User: My target is the ribosomal silencing factor RsfS from Brevibacterium: MPTTSTTASMRKDLVSEIAESTQLLRTAAKAADEKLGTDIIGLDVSSTLYITDAFLIVSADNERQIGSIIDAIEQEVQLVHDRTPLRREGRGGDWVLLDFGEIVVHVFSAEQREYYALERLWKDVPVIDLQLPEPGSDA

My starting design is a 66-residue minibinder: SNNEDEFIDELIPIIIPLLEEMVEILERMREGDDEDEEEEEEELENLASMAAYFIEMIVRILEKRQ

Modelled complex:
Amino acid sequence: MPTTSTTASMRKDLVSEIAESTQLLRTAAKAADEKLGTDIIGLDVSSTLYITDAFLIVSADNERQIGSIIDAIEQEVQLVHDRTPLRREGRGGDWVLLDFGEIVVHVFSAEQREYYALERLWKDVPVIDLQLPEPGSDA
Amino acid sequence: SNNEDEFIDELIPIIIPLLEEMVEILERMREGDDEDEEEEEEELENLASMAAYFIEMIVRILEKRQ
């Protein structure tokens, strides 16, 4: 009697529409964290912005780091999900966004994040668990 | 959806500070320190493209009301 504990192949077509936006968000968040983005938060805006399910909001220290974070997100989302952004706005500045459709990523300098305060406008929406790795886990 | 007015209401507060910052940059450019002009033009262009993105979202919502 061996128990065939085959990991059930999840039927992506039943669960994946909701999970796909969350997985896209988590991939972007992981890329941002690896490039030392800070204050990374995911917001479920699907109940207020019907064309987009979630925002990812990231702080960076300067425009060079913003560019590094944005590039890493594009590369990792392309690698993992075979997706590219529909829109990229603010290139080279201290607020850059990537619109993938289901999610929108915002990367700000800390000063610009405080000035525009996007998360305050949606402060009553659910926060998404980004499942970022624990600090110092380096095997 | 019944949420279209809320959606527009959430976008306008994003657009207003973008436009206000653009006005400030335009006023500095009119005062005329030519050494900073390229940086100010890039900043203005970034703000304008960001504002246009959100305005286009509003336009798509209004077109869908049909």

How does it sit on the target?

Expert: The structures and binding effects here are computed estimates that await experimental confirmation. The binder lays two helices against RsfS. On the first, Phe7 touches target Thr48 and Leu49, Ile14 meets target Leu121 and Trp122, and Leu18 lies against target Trp95 and Tyr116. On the second, Met50, Tyr53 and Phe54 cover the target's strands around Leu97, while Met57 and Lys64 reach a target loop at Ile51 and Tyr50, respectively.

User: Binder Ser49, on the second helix, grazes target Glu89 and Gly90. Does mutating serine 49 to arginine sacrifice binding strength?

Expert: Yes, predicted strength is sacrificed. The variant has no reliable placement on the target, but a long side chain may not fit this close to its surface.

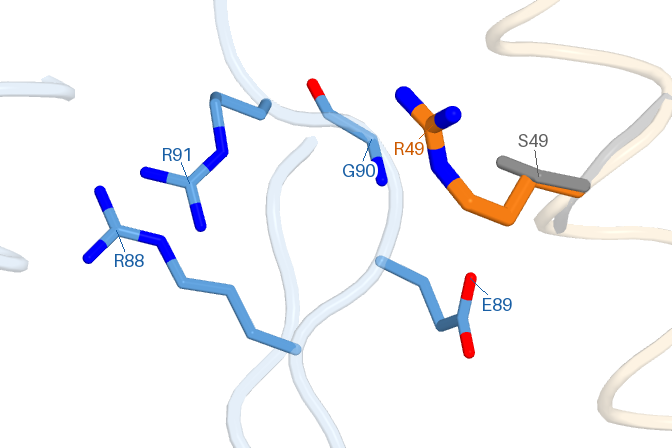
Serine 49 to arginine, overlaid on the earlier pose near target Glu89 and Gly90, with the old side chain gray, the new one orange and target residues blue. These views use one predicted model apiece and draw its polar contacts as dashes; the text follows the consensus of the predictions, so the two can differ.

User: Binder Ile14 touches target Leu121 and Trp122, while binder Tyr53 rests on target Arg87, Glu89 and Leu97 and hydrogen-bonds to Asp99. Can I order isoleucine 14 to alanine with tyrosine 53 to glutamine without worrying about losing binding?

Expert: No, binding is expected to drop. The new contacts are uncertain. Both mutations remove nonpolar surface, so either could be responsible.

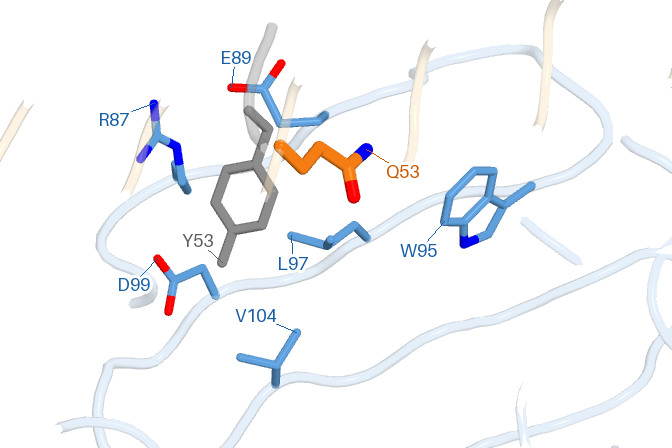
Tyrosine 53 to glutamine, beside target Arg87, Glu89, Leu97 and Asp99.

User: Would tyrosine 53 to valine alone, at that same patch, be a step backward?

Expert: Yes, modelled binding worsens, and no convincing bound arrangement emerges. Valine is hydrophobic, but it probably cannot span the strands as the ring does, and it has no hydroxyl for target Asp99.

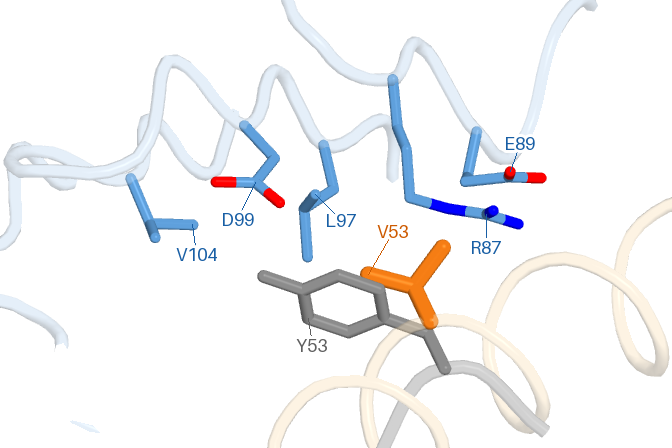
Tyrosine 53 to valine, with target Arg87, Leu97 and Asp99.

User: Binder Asn3, early in the first helix, brushes target Ser47. Would asparagine 3 to threonine make a stronger or weaker candidate?

Expert: Neither; it seems equivalent in the predictions. Thr3 settles against target Thr48, apparently too small a gain to matter. The starting sequence remains the working design.

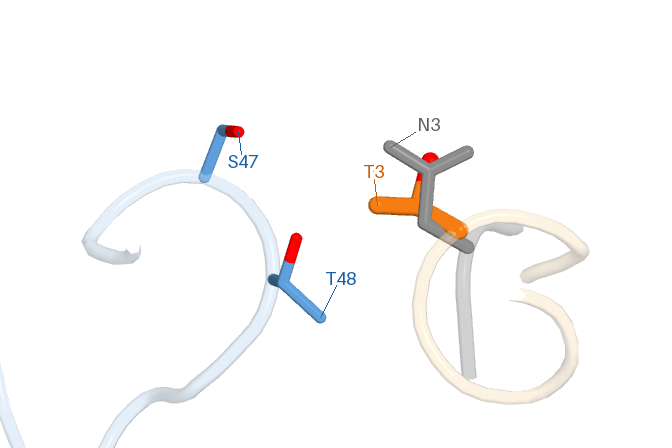
Asparagine 3 to threonine near target Ser47 and Thr48, with the old binder overlaid on the new pose.

User: Binder Ile14 sits against target Leu121 and Trp122, and binder Lys64 against target Tyr50. Predict the effect on complex formation of isoleucine 14 to methionine with lysine 64 to methionine.

Expert: Complex formation is predicted to be disfavoured. Neither methionine can be placed with confidence. A flexible chain may fit position 14 less well than branched isoleucine, but this pair does not isolate either mutation.

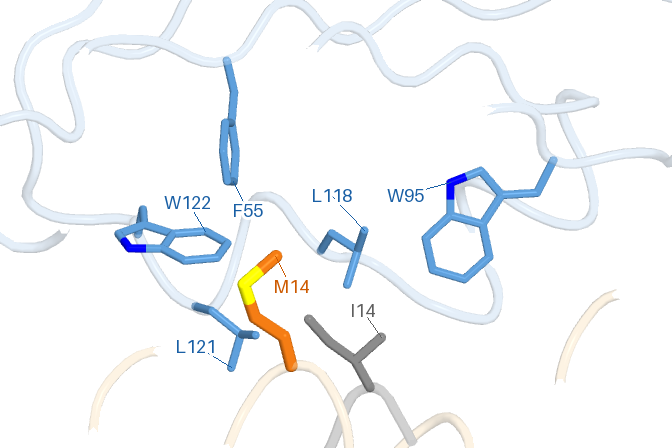
Isoleucine 14 to methionine, among target Trp95, Leu118, Leu121 and Trp122.

User: Binder Phe54 covers target Trp95 and Leu97. Explain whether phenylalanine 54 to leucine gains or loses affinity compared with the working design.

Expert: It loses predicted affinity, and its position on the target is unresolved. Leucine is also hydrophobic, which suggests that the ring's size or flat shape matters here.

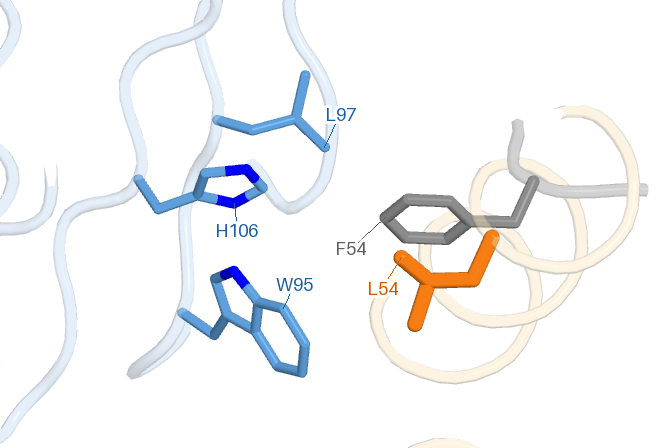
Phenylalanine 54 to leucine, beside target Trp95 and Leu97.

User: Binder Lys64 leans on target Tyr50. Does lysine 64 to glutamate sacrifice binding strength?

Expert: No, computed strength is preserved. Glu64 still lies against target Tyr50 and adds a hydrogen bond to it. The sign of the charge seems unimportant here, and the mutation is not kept.

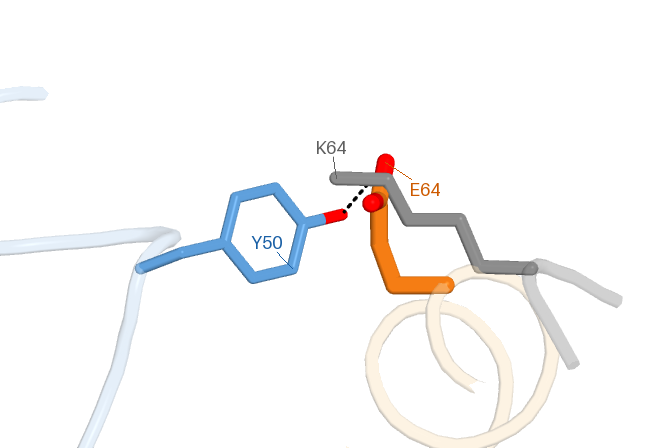
Lysine 64 to glutamate, next to target Tyr50.

User: Binder Leu18 touches target Trp95 and Tyr116, and binder Glu56 forms a salt bridge with target Arg87. Can I safely order leucine 18 to glycine with glutamate 56 to lysine?

Expert: No, binding is predicted to drop, with no dependable picture of the complex. Glycine removes a hydrophobic side chain and may loosen the helix, while lysine could repel target Arg87. Either or both could explain the loss.

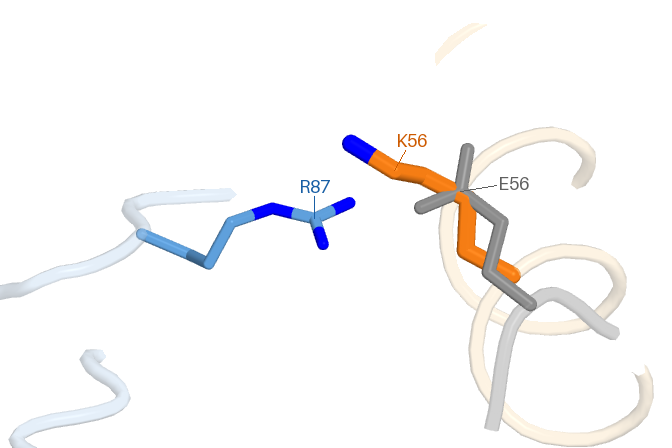
Glutamate 56 to lysine, overlaid on the earlier pose beside target Arg87.

User: Binder Pro13 only just reaches target Leu121. Would proline 13 to phenylalanine be a step backward?

Expert: No, the prediction is more like standing still. Phe13 finds no lasting contact with the target, which probably explains why the ring adds nothing. The working design keeps proline.

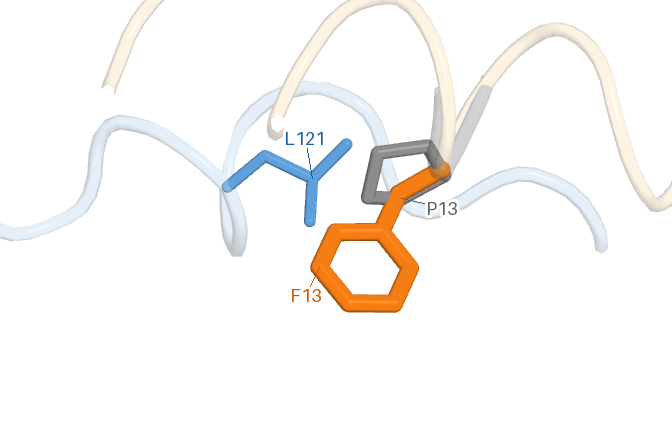
Proline 13 to phenylalanine, near target Leu121.

User: Binder Tyr53 hydrogen-bonds to target Asp99, and binder Glu56 pairs with target Arg87. Would tyrosine 53 to histidine with glutamate 56 to aspartate be a stronger or weaker candidate?

Expert: Weaker, the predictions suggest, and the bound geometry is unclear. Both replacements retain some of the original chemistry but are shorter, so one or both may fall short of their partners.

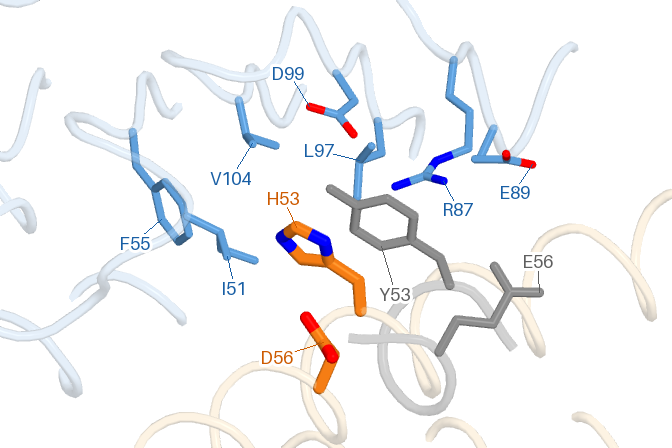
Tyrosine 53 to histidine and glutamate 56 to aspartate, with target Arg87, Leu97 and Asp99.

User: Back at binder Ser49, which skims target Glu89 and Gly90, predict how serine 49 to tyrosine affects complex formation.

Expert: It is predicted to be disfavoured. No trustworthy placement emerges, but arginine and tyrosine differ chemically and both do worse, pointing to bulk as the problem.

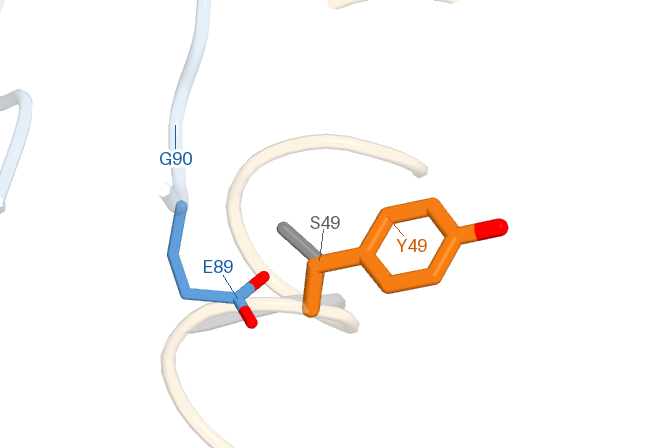
Serine 49 to tyrosine, overlaid on the earlier pose by target Glu89 and Gly90.

User: Take that same lightly touching serine, and binder Lys64 on target Tyr50. Explain whether serine 49 to glycine with lysine 64 to methionine gains or loses affinity.

Expert: It gains a great deal of predicted affinity and becomes the working design. Gly49 lightly contacts target Arg87 and Glu89, while Met64 covers both target Tyr50 and Ile51. Glycine may let the helix approach more closely, and methionine may suit the nonpolar loop residues. Neither earns the credit alone, especially as Met64 also appears in the losing variant with Met14.

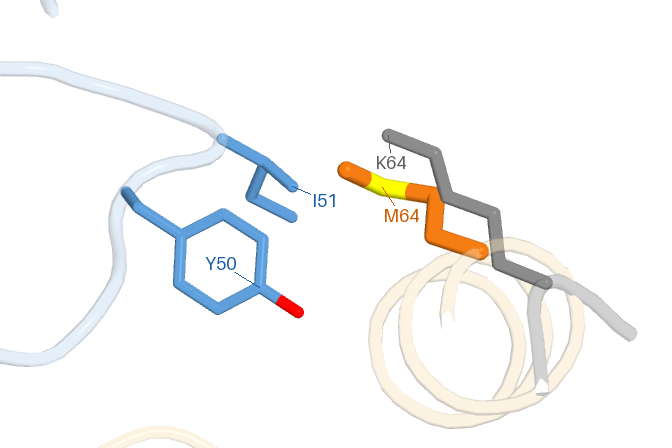
Lysine 64 to methionine, beside target Tyr50 and Ile51.

User: Binder Ile14 now touches target Trp95, Leu118 and Leu121, and binder Gly49 grazes target Arg87 and Glu89. Does isoleucine 14 to valine with glycine 49 to histidine sacrifice binding strength?

Expert: Yes, the predicted loss is large, and the contacts cannot be assigned. Crowding by histidine would fit the other results at position 49, though the smaller valine may also cost packing.

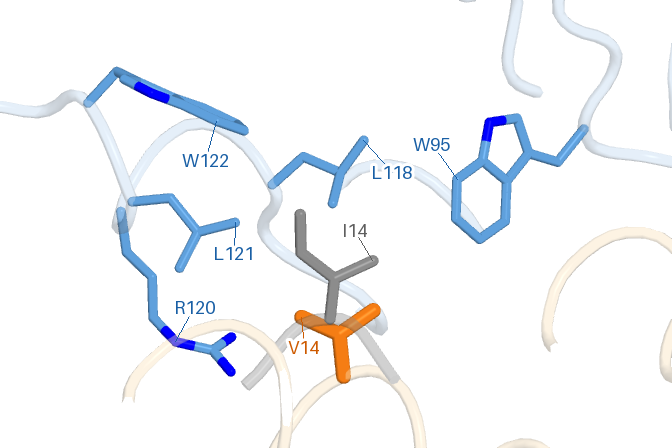
Isoleucine 14 to valine, among target Trp95, Leu118 and Leu121.

User: Binder Glu10, on the first helix, hardly contacts target Leu121. Can I order glutamate 10 to tryptophan without worrying about losing binding?

Expert: Yes, binding is expected to improve, and the mutation is carried forward. Trp10 nestles among target Trp95, Tyr116, Leu118 and Leu121 and hydrogen-bonds to the backbone of Tyr116. Its large ring probably fills a hydrophobic patch that glutamate leaves unused.

The binder also shifts. Its Asn3, Glu4 and Tyr53 gain contacts with target Thr48, Leu49 and Glu89, respectively, while its Ile14, Pro17 and Leu18 lose those with target Leu118, Tyr115 and Tyr116.

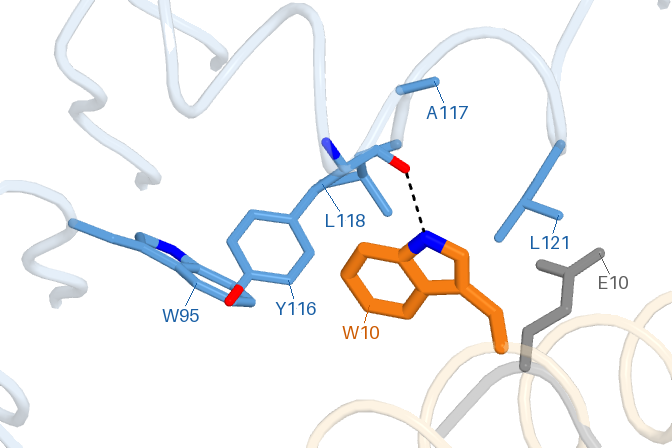
Glutamate 10 to tryptophan among target Trp95, Tyr116, Leu118 and Leu121, with the old binder overlaid on the new pose.

User: Binder Asn3 now rests on target Thr48 and Trp122. Would asparagine 3 to lysine be a step backward?

Expert: No, it is a predicted step forward, and it joins the working design. Lys3 keeps both contacts and hydrogen-bonds to the backbone of target Leu121, probably thanks to its longer reach. Binder Glu4 also gains a hydrogen bond to the backbone of target Tyr50.

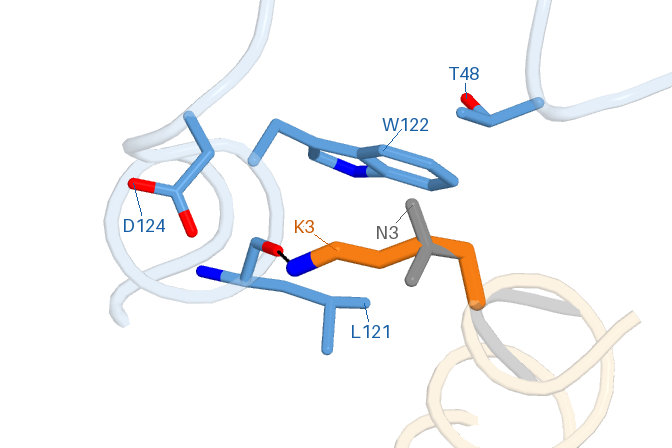
Asparagine 3 to lysine, with target Thr48, Leu121 and Trp122.

User: Binder Ile14 now lies on target Trp95 and Tyr116, and binder Arg60 on target Ile51. Would isoleucine 14 to leucine with arginine 60 to glycine be a stronger or weaker candidate?

Expert: Weaker, as modelled. Leu14 keeps the same partners, but Gly60 leaves target Ile51 and merely brushes Tyr50. Binder Glu4 loses its hydrogen bond, and binder Phe54 loses contact with target Leu97. Removing the arginine may loosen the hold on the loop, although leucine could contribute too.

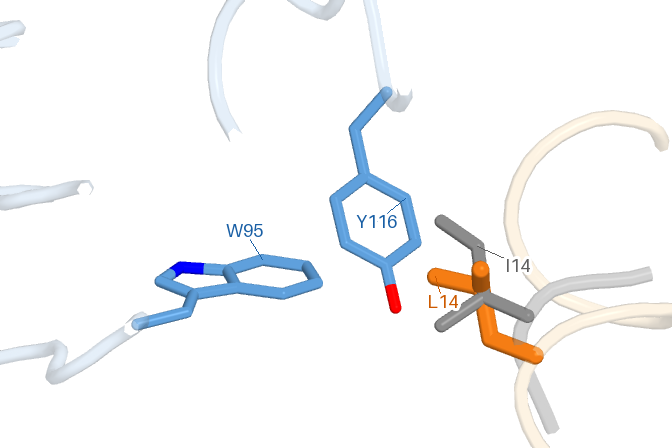
Isoleucine 14 to leucine, beside target Trp95 and Tyr116.

User: Which design comes out best overall?

Expert: It carries asparagine 3 to lysine, glutamate 10 to tryptophan, serine 49 to glycine and lysine 64 to methionine. It is predicted to bind far better than the start, with a confidently modelled interface.

Its sequence is: SNKEDEFIDWLIPIIIPLLEEMVEILERMREGDDEDEEEEEEELENLAGMAAYFIEMIVRILEMRQ

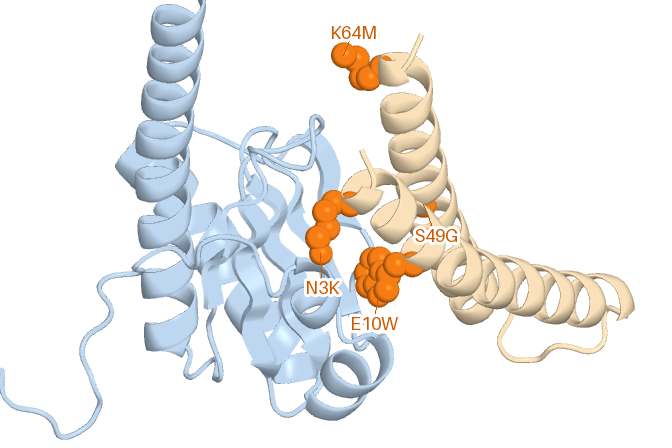
The final complex, with the target pale blue, the binder pale orange and side chains that differ from the start as orange spheres.

User: What does this target want from a binder?

Expert: The predictions favor hydrophobic packing around target Trp95 and Leu97, edged with polar bonds. On the binder's first helix, that means tryptophan at 10, flanked by Phe7 and Ile14, with lysine at 3 reaching the target backbone. On the second, they favor aromatic rings at 53 and 54, with Tyr53 bonding to target Asp99 and Glu56 pairing with target Arg87. Position 49 appears to need a very small residue, and the final glycine's backbone hydrogen-bonds to target Arg87. Binder Met57, Arg60, Ile61 and Met64 supply packing along the target loop from Leu49 to Ile51.

The predictions argue against bulk at 49 and against replacing either ring at 53 or 54 with a smaller aliphatic side chain. Changes at 14, 18, 56 and 60 also deserve caution, though that evidence comes only from paired mutations.